The starting design is a 94-residue helical minibinder set against a SEL1-like repeat protein from Butyricicoccus, or possibly one domain of it.

Target sequence: MKHINPGEQFRIPMDAVEDDVEKSGNKRLKTIWEKIQQEQDVDAMEYMSLAYIYGNSGLPASLEKGIGFLHLAAQGGCTTAQHYMADCYAYGIGVPQNIGLACRYYRLSTQDSDDELRETARRQLERLQTY

Starting design: MREEAKRFLERLRENKSEPEILFILKMILRYLKRKLSESGEPPELVEEAKKLLRYIRDNPGDYEAKADFIEVFREMGDRFPDALEEFRDLIFED

All the structures and binding outcomes described here are computational predictions, not measurements.

The binder's helix 2 lies across the target's helices. Its F23 sits among target Y84, D87, C88 and I93, and its M27 against L50, I53 and Y84, while its K26, K33 and R34 pair with target D87, E116 and E46. From helix 5, binder L90 rests on target Y47, L50 and A51, and binder E85, E86 and D89 surround target R28. Binder F8, R11 and K16 meet the target around I53, Y54 and N56.

Replacements are always in the binder, and each mutant is compared with the parent, the best design up to that point.

## Mutant 1: K16L, F23D, L90Y

Together, K16L, F23D and L90Y are strongly disfavored by the calculation. The mutant has no reliable docked arrangement. It removes the lysine that hydrogen-bonds to the target's I53 backbone, puts an acid beside target D87 and enlarges the residue facing target A51. Any of these could be responsible.

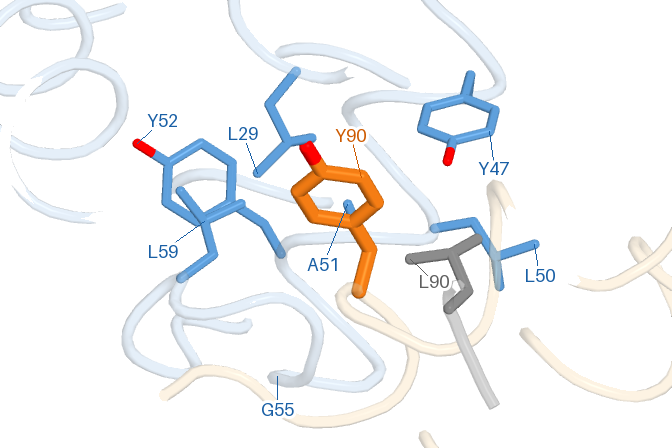
L90Y laid onto the parent's pose near target Y47, L50 and A51, with the old side chain gray, the new one orange and target residues blue. Only one of the repeated predictions is pictured each time, with dashes for its possible hydrogen bonds; a bond that most other predictions lack is treated as absent in the text.

## Mutant 2: P19A, L90Y, F92L

With P19A, L90Y and F92L, the binder is predicted to bind more weakly. Y90 keeps target A51 but leaves Y47 and L50 for Y54 and N56, and binder R11 loses its hydrogen bond to N56. Positions 19 and 92 only graze the target in the parent, so a poorly fitting tyrosine is a plausible cause, though it is not isolated.

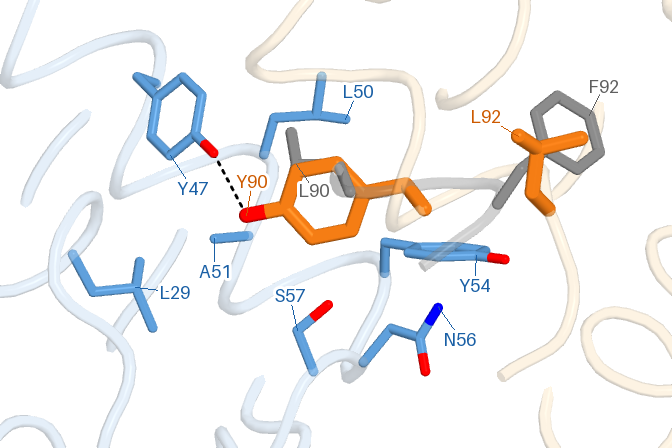
L90Y and F92L, with target Y47, L50, A51, Y54 and N56.

## Mutant 3: I91L

I91L leaves predicted binding essentially unchanged. Leucine in helix 5 still lies against target Y54. The backbone hydrogen bond to target N56 goes, while binder K16 gains contact with Y54. Either aliphatic shape seems to serve, and the parent stays.

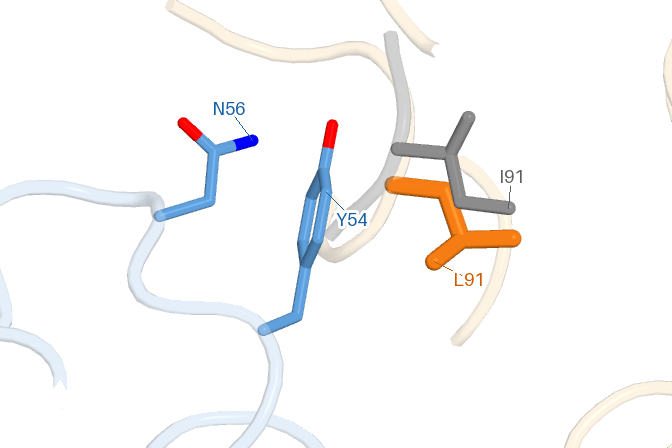
I91L beside target Y54 and N56.

## Mutant 4: F23Y

F23Y is much less likely to bind, by the model, which finds no convincing placement for it. The parent's ring is enclosed by target Y84, D87, C88 and I93. The added hydroxyl probably lacks either room or a hydrogen-bonding partner there.

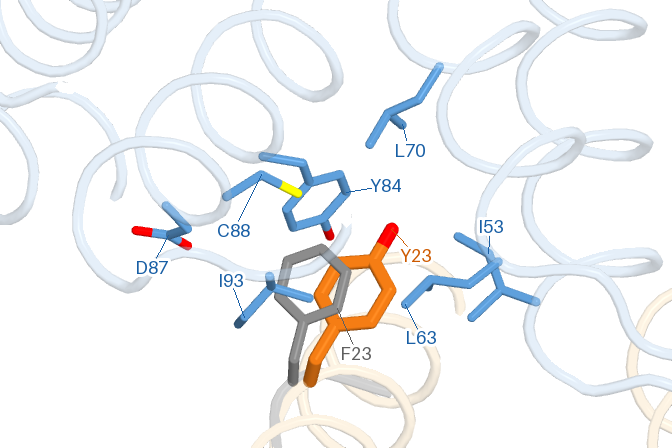
F23Y laid onto the parent's pose, among target Y84, D87, C88 and I93.

## Mutant 5: Y31W, K50E, D89E

The calculation favors the combination of Y31W, K50E and D89E, and it becomes the parent. In helix 2, W31 spreads over target D43, E46 and Y47, where tyrosine touched E46 and L50. E89 keeps the salt bridge to target R28 but drops a backbone hydrogen bond to S57.

In helix 3, E50 gives up a salt bridge to target E116 and sits near the like charges of D114 and E116. Binder K33 also lets go of E116, and binder R54 pairs with it instead. The broader tryptophan ring may help, but no replacement can be credited separately.

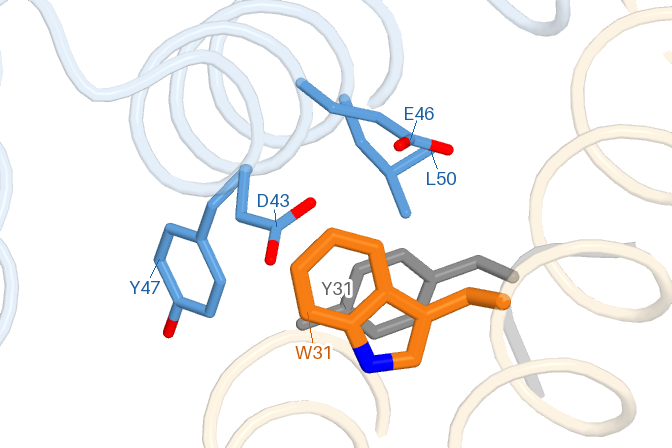
Y31W with target D43, E46, Y47 and L50.

## Mutant 6: E86D

The calculation is about indifferent to E86D, which is not kept. The shorter acid in helix 5 still touches target R28 and Y47 and pairs with R28, though the backbone hydrogen bond to Y47 is lost. The extra length of glutamate appears unnecessary.

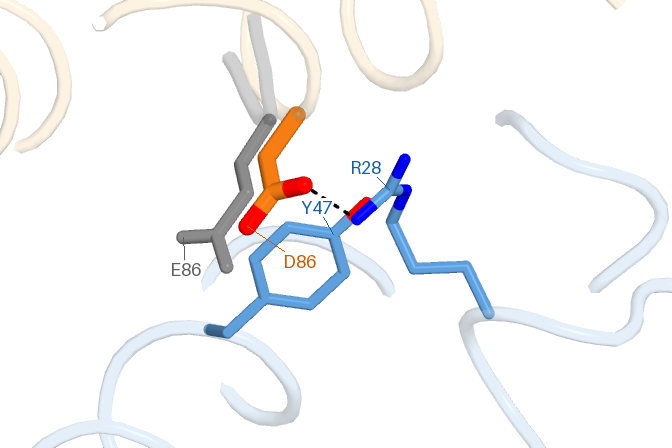
E86D next to target R28 and Y47.

## Mutant 7: F23G, K33E, E89Y

Combining F23G, K33E and E89Y gives a mutant predicted to bind far more weakly. No dependable complex emerges. Glycine would empty the pocket between target Y84 and I93, E33 reverses a charge that paired with target D114, and Y89 cannot form a salt bridge with target R28. Their shares of the loss are unknown.

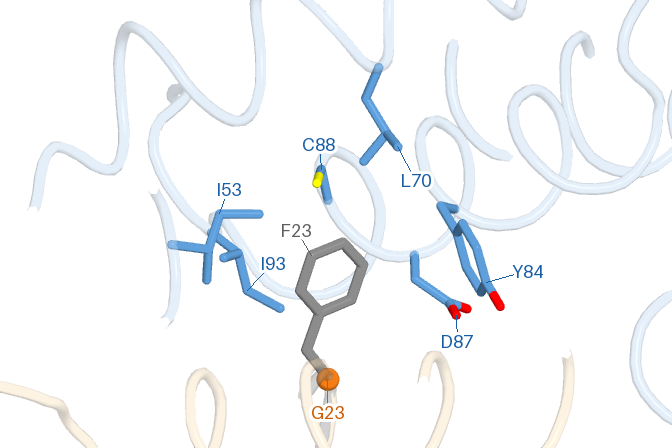
F23G laid onto the parent's pose, with target I53, L70, Y84 and I93.

## Mutant 8: R34V

R34V is disfavored by the calculation. The parent's arginine reaches from helix 2 to target D43 and E46, whereas valine makes no lasting contact with the target. Lacking both reach and charge, it leaves those acids without their partner, which probably accounts for the loss.

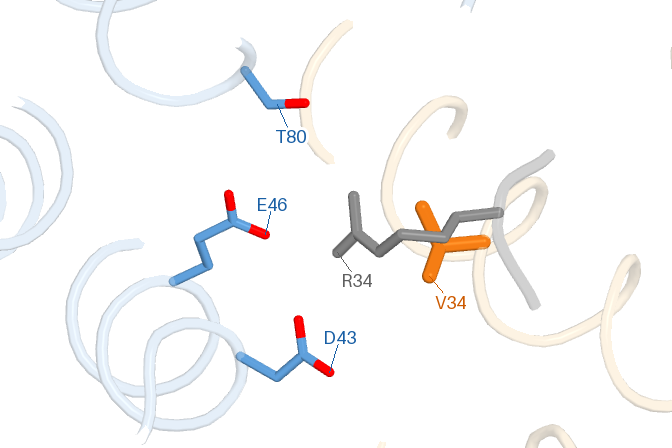
R34V with target D43, E46 and T80.

## Mutant 9: E86Q

By the model, E86Q is about as likely to bind as the parent, which is retained. Glutamine loses the salt bridge to target R28 but still lies against R28 and Y47. This charge seems dispensable, perhaps because binder E85 and E89 are also placed to pair with R28.

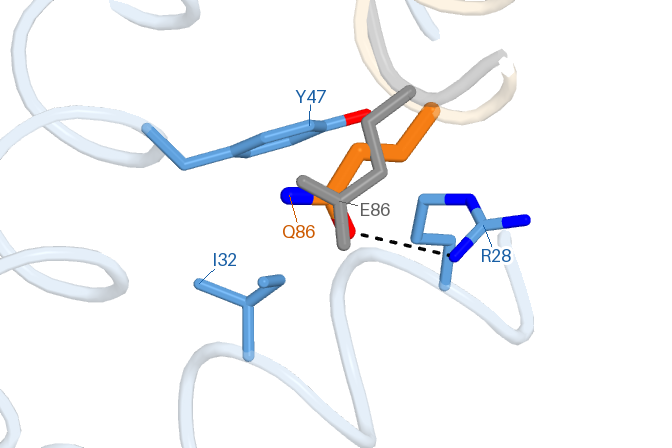
E86Q near target R28, I32 and Y47.

## Mutant 10: F23Y

F23Y, now made in the parent carrying W31, E50 and E89, is again strongly disfavored by the calculation. Its position on the target cannot be settled. Here F23 also contacts target I53 and L70, reinforcing the inference that this largely nonpolar pocket takes a hydroxyl badly.

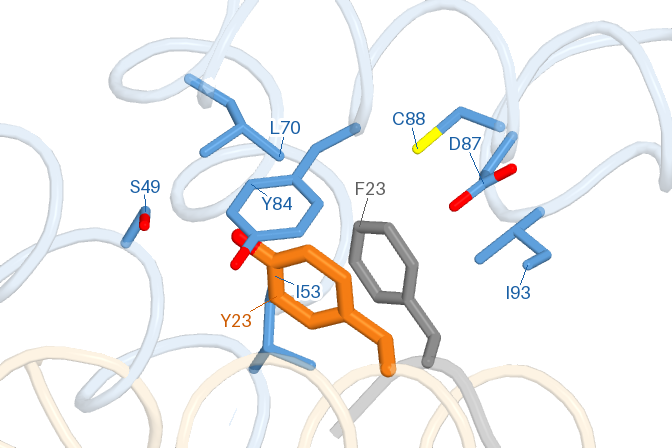
F23Y laid onto the parent's pose, with target I53, L70, Y84, C88 and I93.

## Mutant 11: R34I

The R34I mutant is less likely to bind, by the model. Like valine, isoleucine forfeits the salt bridges to target D43 and E46 and finds no stable contact in return. More nonpolar bulk apparently offers nothing to this acidic patch.

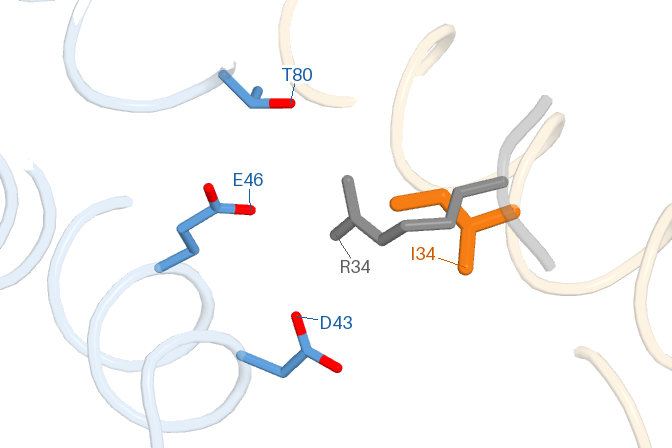
R34I with target D43, E46 and T80.

## Mutant 12: E20M

Predicted binding hardly moves with E20M, and it is not adopted. Glutamate, early in helix 2, only brushes target L63 and I93. Methionine settles against L63, but binder K16 loses its hydrogen bond to the target's I53 backbone, and the two effects may cancel.

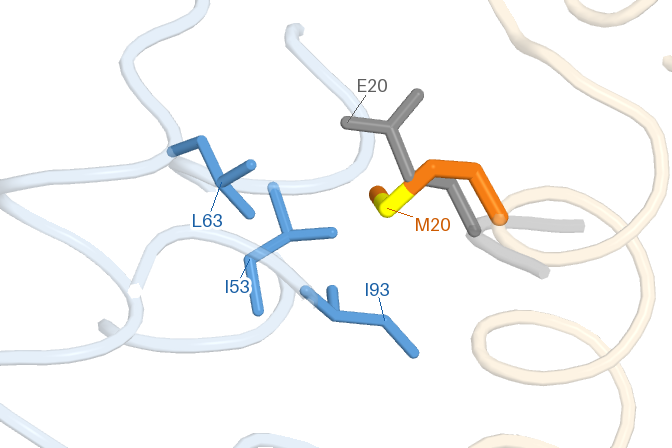
E20M near target I53, L63 and I93.

## Mutant 13: E20T

E20T is predicted to bind more tightly and is carried forward. Threonine only skims target I53, L63 and I93, while binder L12 loses contact with target Y54 and binder K16 its bond to I53. These contacts do not explain the gain. A small, neutral residue may suit this nonpolar edge, but methionine suggests that removing the charge is not enough.

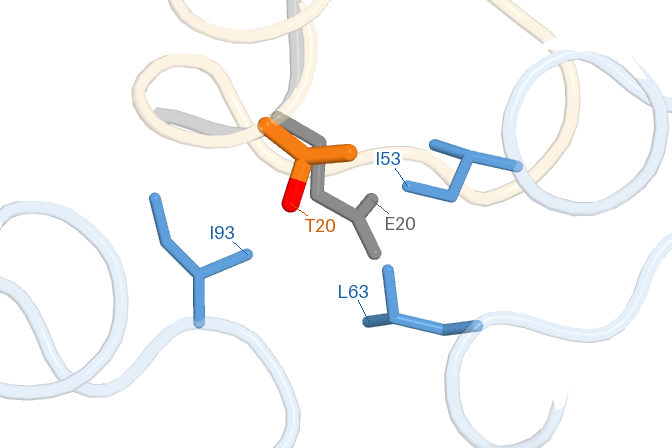
E20T near target I53, L63 and I93.

## Mutant 14: L90S

The model rates L90S much less likely to bind. Serine gives up leucine's packing against target Y47, L50 and A51, leaving a backbone hydrogen bond to Y54. Binder K16 also loses Y54, and new contacts from binder M27 and I28 do not compensate. The small polar side chain probably leaves a hydrophobic patch unfilled.

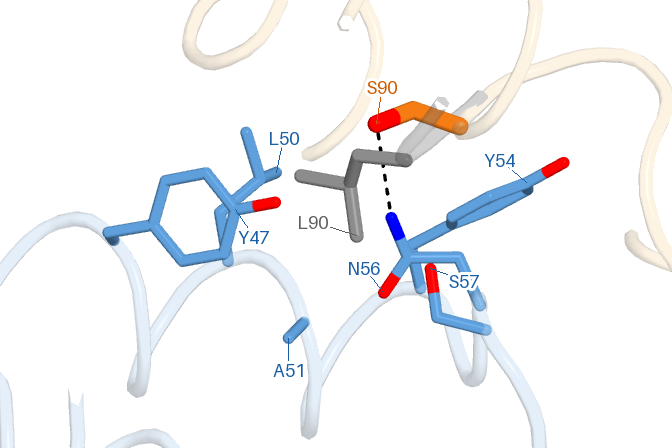
L90S with target Y47, L50, A51 and Y54.

## Mutant 15: F23L

F23L is favored by the calculation and becomes the parent. Leucine keeps target Y84 and I93 but no longer reaches I53, L70, D87 or C88. Binder R30 rearranges, trading packing on target Y84 and a salt bridge to D114 for a hydrogen bond to S113. The gain comes despite a smaller footprint, so perhaps leucine fits a tight pocket more easily than a ring while keeping it nonpolar.

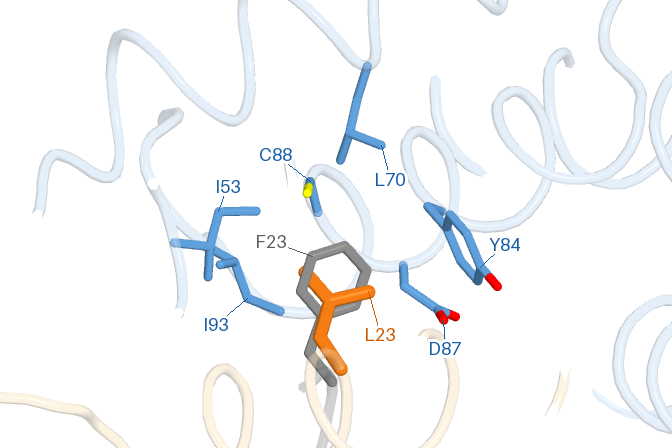
F23L among target I53, L70, Y84, C88 and I93.

## Mutant 16: K16Y, R34K, E86D

K16Y, R34K and E86D together are predicted to bind more weakly. In the binder's loop, Y16 moves from target Y54 to I53 and L63. K34 keeps the salt bridges to target D43 and E46 and adds a hydrogen bond to T80, while D86 retains glutamate's contacts. E86D made little difference in an earlier parent, which points toward the other replacements, but the contacts do not single one out.

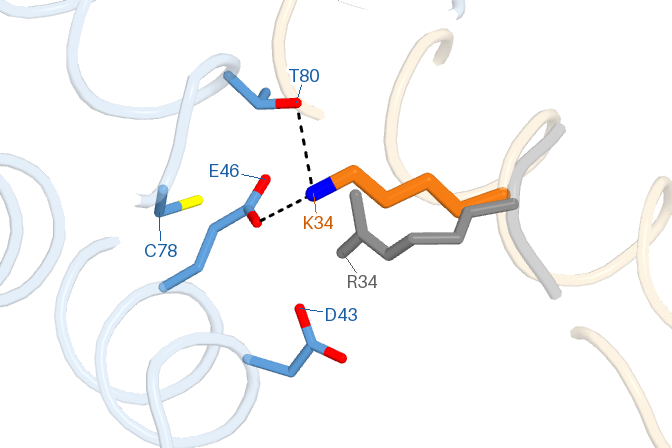
R34K with target D43, E46, C78 and T80.

## Mutant 17: E86D

On its own in this parent, E86D is neither favored nor disfavored to any real degree by the calculation. Aspartate stays against target R28 and Y47, this time without the salt bridge. The previous mutant's loss therefore more probably involves K16Y, R34K or both. The parent keeps E86.

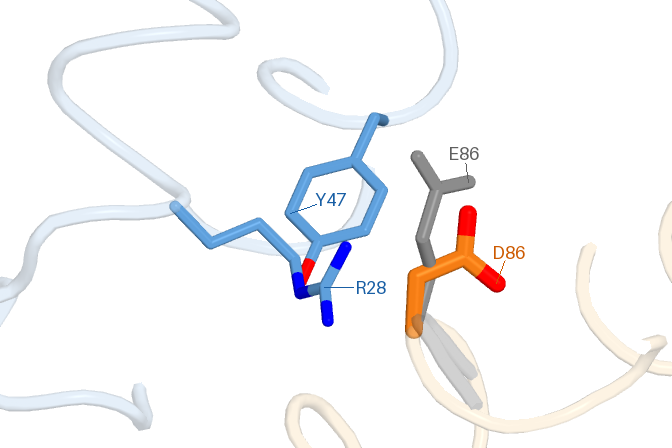
E86D beside target R28 and Y47.

## Mutant 18: M27E

With M27E, the binder is predicted to bind far more weakly. The model cannot place it with confidence. Methionine lies in the middle of helix 2 against target S49, L50 and Y84, and burying a carboxylate on that mostly nonpolar surface would probably be costly.

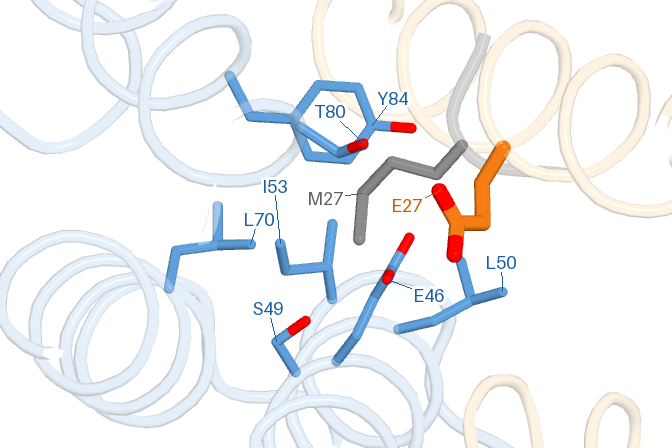
M27E laid onto the parent's pose, with target E46, S49, L50 and Y84.

## The resulting design

The best design overall is mutant 15, carrying E20T, F23L, Y31W, K50E and D89E. It is predicted to bind much more tightly than the starting design, with a confidently modelled interface.

Final design: MREEAKRFLERLRENKSEPTILLILKMILRWLKRKLSESGEPPELVEEAEKLLRYIRDNPGDYEAKADFIEVFREMGDRFPDALEEFRELIFED

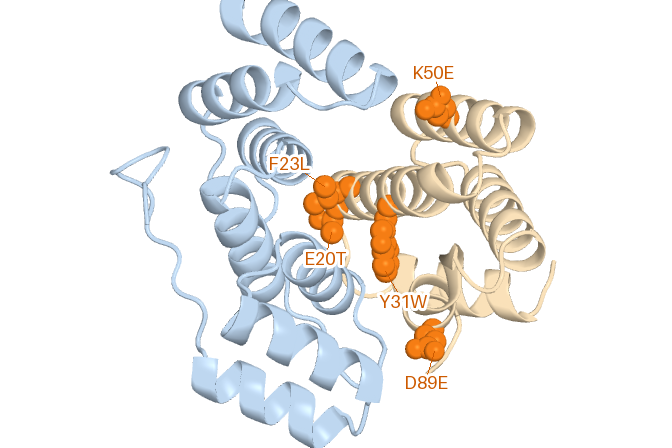
The whole final complex, with the target pale blue, the binder pale orange and side chains that differ from the start shown as orange spheres.

The predictions favor a well-fitted nonpolar center at binder positions 23, 27 and 90. Leucine is preferred at 23, against target Y84 and I93, with phenylalanine workable. Methionine suits 27, on target L50 and Y84, and leucine suits 90, on target Y47, L50 and A51. Tyrosine at 23, glutamate at 27 and serine at 90 are each strongly disfavored. Aspartate or glycine at 23 and tyrosine at 90 also look unpromising, although they appear only in combinations.

Around that center, the predictions favor a long, positive side chain at binder position 34 for target D43 and E46, with arginine the best supported and valine and isoleucine to be avoided. Threonine is preferred at 20. W31, over target Y47 and L50, is supported only together with E50 and E89, and E50 still faces like charges. Binder K26, R30, K33 and R54 complement the target's acidic stretch at D87, D112, D114 and E116, though none is tested alone. There is more freedom at binder position 86, which takes glutamate, aspartate or glutamine beside target R28, and at 91, where isoleucine or leucine can rest on target Y54.